Researcher: Our nanobody covers a patch of short helices and loops on an Actinomycetota acyl carrier protein, where acidic and hydrophobic side chains mingle.

Target: MQAPDLDGTVRHVVAAHLDLAPEVLTVDLALGDLGLDDDCAFELLVAVEEALDVRFPDDFFDGVTTYGELTTAVRVAVGG

Starting binder: EVQLVESGGGLVQAGGSLRLSCVASGIIISNRNLAWYRQPPGNERDWVATILIRSTVYADSVKGRFTVSRDNAKNTLYLQMNSLEPEDTATYYCWDSGRKIWGQGTLVTVSS

Predicted complex (target, then binder):
Amino acid sequence: MQAPDLDGTVRHVVAAHLDLAPEVLTVDLALGDLGLDDDCAFELLVAVEEALDVRFPDDFFDGVTTYGELTTAVRVAVGG
Amino acid sequence: EVQLVESGGGLVQAGGSLRLSCVASGIIISNRNLAWYRQPPGNERDWVATILIRSTVYADSVKGRFTVSRDNAKNTLYLQMNSLEPEDTATYYCWDSGRKIWGQGTLVTVSS
Repeated sequence: MQAPDLDGTVRHVVAAHLDLAPEVLTVDLALGDLGLDDDCAFELLVAVEEALDVRFPDDFFDGVTTYGELTTAVRVAVGG
Repeated sequence: EVQLVESGGGLVQAGGSLRLSCVASGIIISNRNLAWYRQPPGNERDWVATILIRSTVYADSVKGRFTVSRDNAKNTLYLQMNSLEPEDTATYYCWDSGRKIWGQGTLVTVSS
């Protein structure tokens, strides 16, 4: 039985939400480079919540600066 | 009213270079995620590169050979293609994710 592909699911959801090729989302990609304001960042959080059927705190992305940090934060929150 | 118009395609021999242009109207390119895609004859459209605010990400197949840049004064995105190979033959499109629009494409043919 395969473990759930959490990182792949997050990559697909983020790429689809932002209309990016999934390959753009490298571990070290600075999220500020995507031009997200607070509203866009919140909409992205909601998209991830819906895809994973979970809820995160409203400040979930605080302190998250790279795509790799985003995926780690999601993994910790879902696994925890 | 928003348009992306590619140009600069043509026939070039393997090992050669071309610079493609994508002139935008109805949008200002400086704060936008823009991309180049290509569609080889009879095949699906493949991602080539995406330019972000401060960085550019390239497909492995073009890394080191292709460079994306923008000229804000001319509202134009460029694709500099060096060391061209026959496998680079395709129609090249620019893409704006914010408005979800494509250009009409410019054909690049690389002969061996």

What touches what?

Modeller: Numbering each chain sequentially, binder CDR2 meets target V24, D33 and L34, CDR3 meets D19, and framework W47 lies against A21, E23 and V24. Every structure and outcome here is predicted, with no binding measurements behind it.

Researcher: Swaps are always in the binder. R54's backbone hydrogen-bonds to target D33, and S97 touches D19. How should R54L+S97R rank against the start?

Modeller: Far above it in the prediction, so it becomes the working design. L54 keeps the backbone bond. R97 reaches target D19 and L20 and bonds to the backbone of L18 and L34, while binder N33 gains a bond to target D33's backbone. Arginine's reach plausibly helps, though the swaps aren't separated.

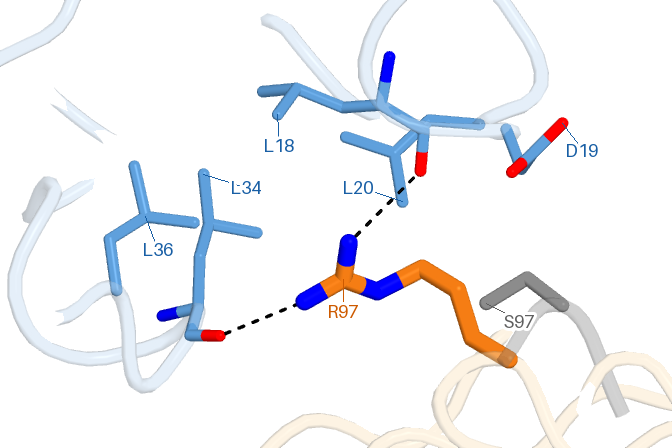
S97R near target L18, D19, L20 and L34, with the old side chain gray, the new orange and the target blue. Only one of the repeated predictions is pictured each time, with dashes for its possible hydrogen bonds; some don't hold up in repeat predictions, and the text doesn't count them.

Researcher: S55 bonds to target D33, and R97 has those backbone bonds. Is S55T+R97S worse than the working design?

Modeller: Yes, it is predicted to be worse. T55 still bonds to D33, but S97 touches only D19, and binder N33's bond disappears. Serine is probably too short to replace arginine.

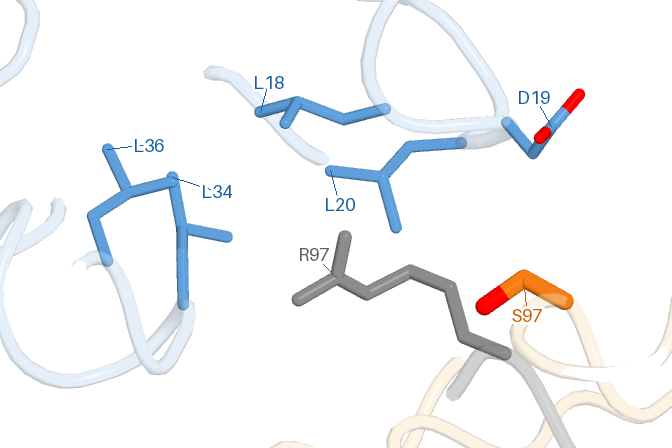
R97S near target L18, D19, L20 and L34.

Researcher: Binder N33 and I53 bond to target D33, and L52 rests against it and V24. How would N33K+L52Y+I53Y fare?

Modeller: Likely far worse, with no reliable placement on the target. Two tyrosines may crowd CDR2, but no single swap can be blamed.

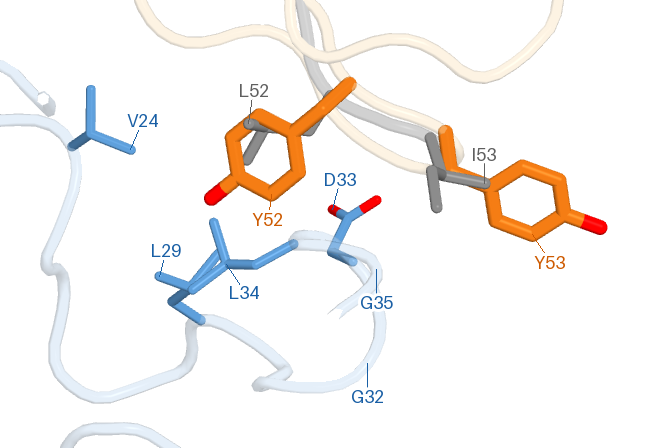
I53Y and L52Y, overlaid on the earlier pose, near target V24, D33 and L34.

Researcher: V57 sits against target V24. Up, down or flat for V57W?

Modeller: Predicted binding goes sharply down, and the docking becomes uncertain. Tryptophan is probably too large for this hydrophobic contact.

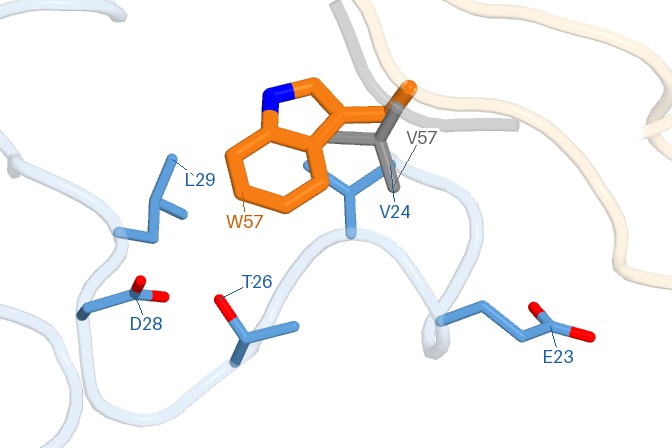
V57W near target E23, V24 and T26.

Researcher: I53 holds target D33 through backbone bonds, while R99 has no steady contact. Where does I53P+R99A rank?

Modeller: Below the working design, as modelled. P53 touches D33 without bonding, binder N33 loses its bond, and R97 slips off D19 and L20. Proline lacks a backbone NH to donate, making it the likelier cause.

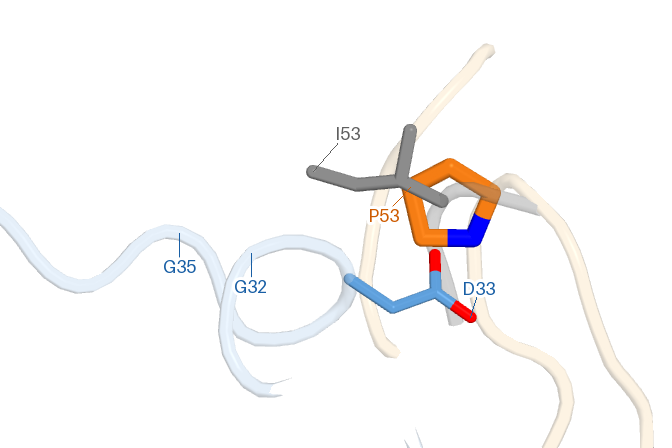
I53P near target G32, D33 and G35.

Researcher: T50 touches target V24, I53 holds D33, and R97 bonds to L18 and L34. Is T50L+I53Y+R97K worse?

Modeller: Yes, far worse by prediction, with no dependable binding position. Added bulk could matter, as could lysine's more limited hydrogen bonding.

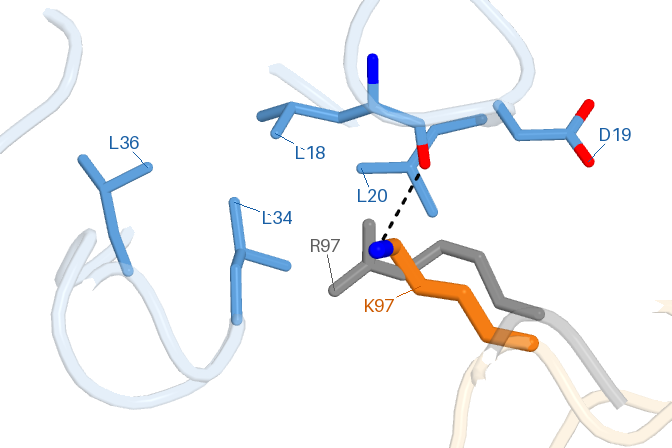
R97K near target L18, D19, L20 and L34.

Researcher: Binder N33, L52 and L54 all contact target D33. How would a mutant with N33G+L52Y+L54F do?

Modeller: Likely much worse. The complex is too uncertain to read contacts from. L52Y recurs from another poor mutant, but again has company.

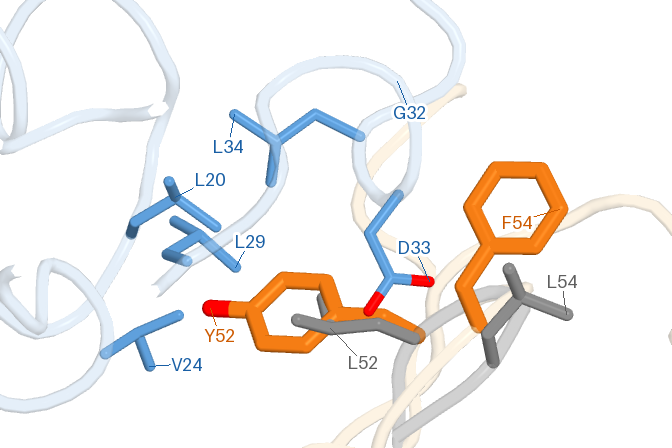
L54F and L52Y, overlaid on the earlier pose, near target V24, D33 and L34.

Researcher: T50 lies against target V24. Up, down or flat for T50E?

Modeller: Steeply down in the prediction, with no trustworthy pose. A longer, negative side chain probably suits neither hydrophobic V24 nor the acidic surroundings.

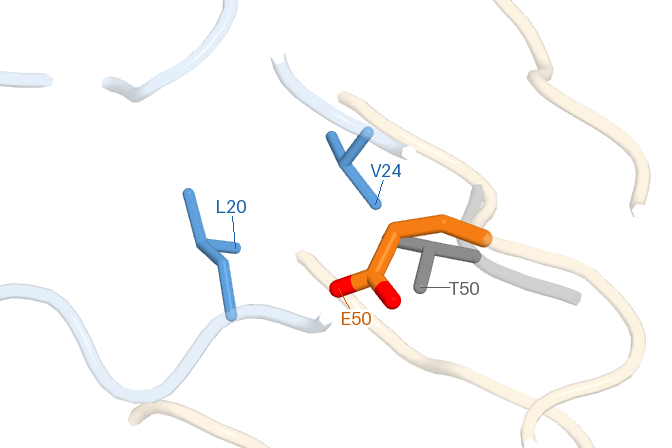
T50E near target L20 and V24.

Researcher: Binder N33, in CDR1, bonds to target D33's backbone. How should N33I rank?

Modeller: Higher, the prediction says, so it becomes the working design. I33 gives up that bond and settles against target L34, while R97 loses touch with L20. Hydrophobic contact seems worth more here than the polar bond.

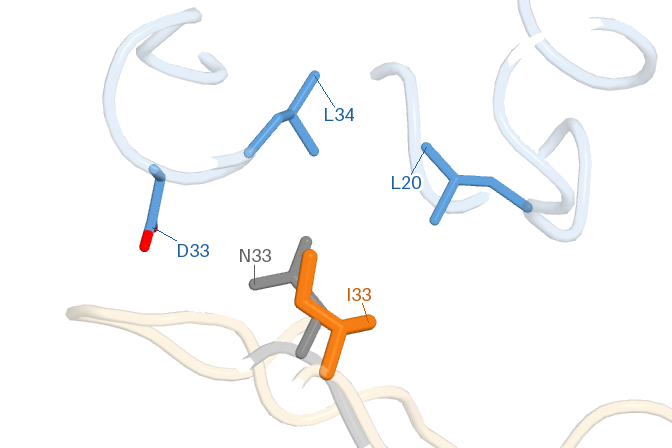
N33I near target L20, D33 and L34.

Researcher: L52 and V57 both touch target V24. Is L52E+V57I worse?

Modeller: Yes, predicted binding is far worse, and the binder finds no clear position. Glutamate would bring like charge close to target D33, though isoleucine's extra bulk may contribute.

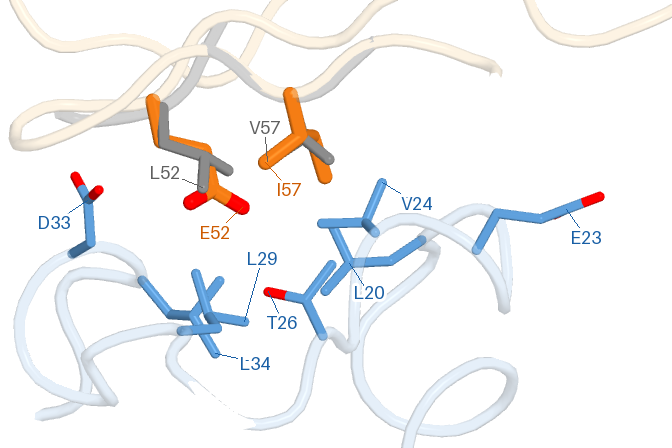
L52E and V57I, overlaid on the earlier pose, near target V24, D33 and L34.

Researcher: S55 bonds to target D33, and Y58 makes no lasting contact. How would S55T+Y58D fare?

Modeller: Likely on par, so the working design stays. Threonine retains a hydroxyl and the D33 bonds, adding some packing, and D58 stays clear of the target. That points toward R97S as the trouble in the earlier S55T mutant.

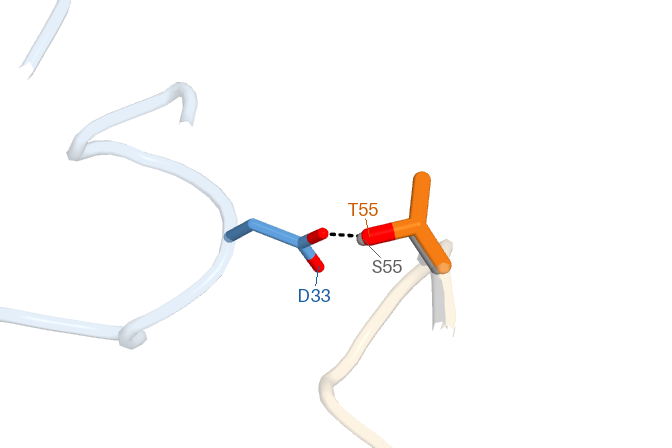
S55T beside target D33.

Researcher: L54 and S55 both bond to target D33. Up, down or flat for L54F+S55G?

Modeller: Far down, as computed, without a convincing pose. Glycine removes the hydroxyl and may loosen the loop, while phenylalanine's share is unknown.

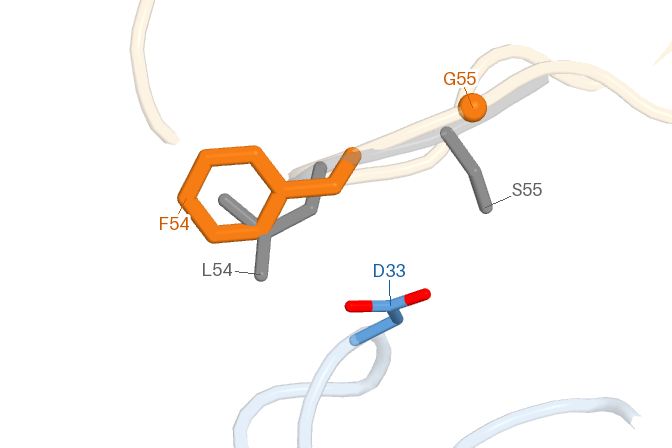
L54F and S55G beside target D33.

Researcher: I53 and L54 hold target D33, and V57 meets V24. Where does I53R+L54V+V57T rank?

Modeller: Far below the working design in the prediction. R53 and V54 keep the backbone bonds, and R53 also reaches target G35, but T57 only grazes V24. That weakened hydrophobic contact is a possible cause, though all three changed together.

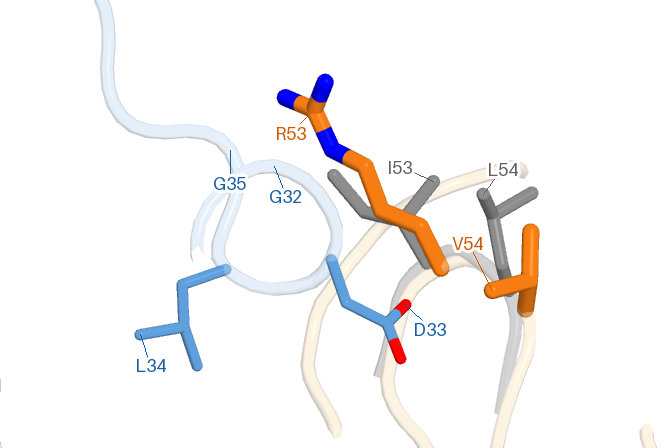
I53R and L54V near target G32, D33, L34 and G35.

Researcher: L52 touches target V24 and D33, and V57 touches V24. Is L52G+V57A worse?

Modeller: Yes, it is expected to be much worse, and its placement is unresolved. Shrinking both side chains probably strips away the packing around V24.

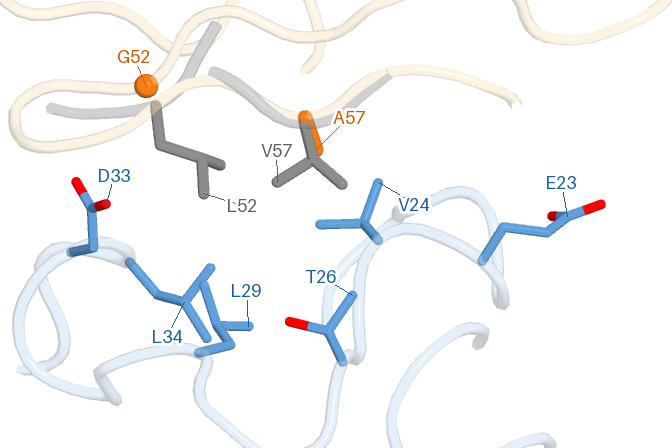
L52G and V57A, overlaid on the earlier pose, near target V24, D33 and L34.

Researcher: Binder I33, T50 and I53 meet target L34, V24 and D33 respectively. How would I33Y+T50Y+I53H fare?

Modeller: Likely far worse, with no settled arrangement. Three new rings may overfill the interface, but there are no contacts to confirm that.

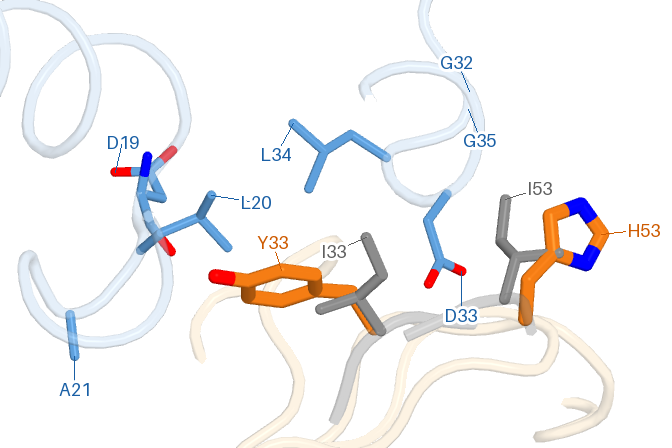
I53H and I33Y, overlaid on the earlier pose, near target L20, D33 and L34.

Researcher: Binder I33 touches target L34, the binder's own L34 has no steady contact, and L54 bonds to target D33. Up, down or flat for I33L+L34M+L54Y?

Modeller: Predicted binding goes up, making this the working design. L33 still meets target L34, M34 stays off the target, and R97 stops packing against D19. Y54 keeps the backbone bond and adds packing on D33, which may help, though no swap is isolated. An aromatic ring can apparently fit at 54.

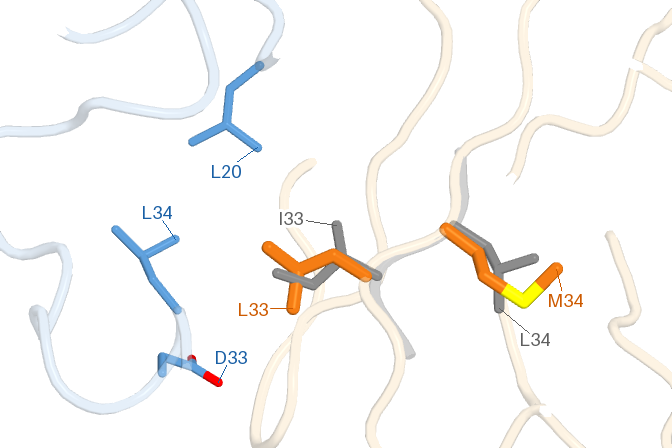
I33L and L34M near target L20, D33 and L34.

Researcher: Which design is best overall?

Modeller: That one, carrying N33L+L34M+R54Y+S97R relative to the start. It is predicted to bind far better, with a confidently modelled interface.

Final binder: EVQLVESGGGLVQAGGSLRLSCVASGIIISNRLMAWYRQPPGNERDWVATILIYSTVYADSVKGRFTVSRDNAKNTLYLQMNSLEPEDTATYYCWDRGRKIWGQGTLVTVSS

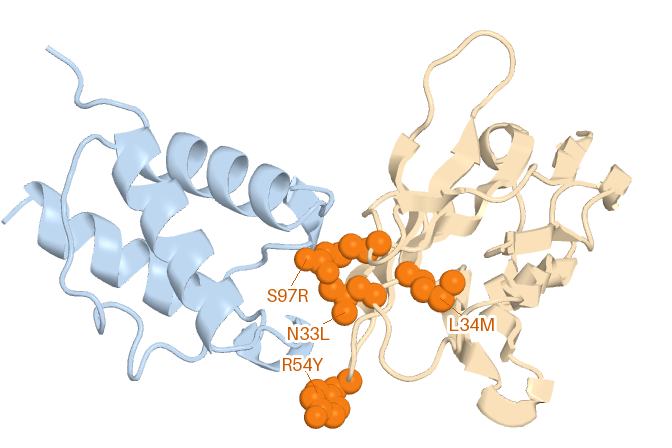
The final complex, target pale blue and binder pale orange, with side chains changed from the start as orange spheres.

Researcher: What does this target want from a binder?

Modeller: The predictions favor hydrogen bonds to target D33 from the backbone of binder 53 to 55, plus a serine or threonine hydroxyl at 55. Around target V24, they favor binder W47 with the modestly sized T50, L52 and V57. Binder 33 does best as leucine or isoleucine against target L34. In CDR3, the best design has R97 bonding to target L18's backbone, W95 against D19, and K100 forming a salt bridge with D19.

They disfavor glutamate at binder 50 and tryptophan at 57. On the weaker evidence of combined swaps, they also argue against proline or rings at 53, glycine at 55, shortening R97, and resizing or charging the side chains around target V24.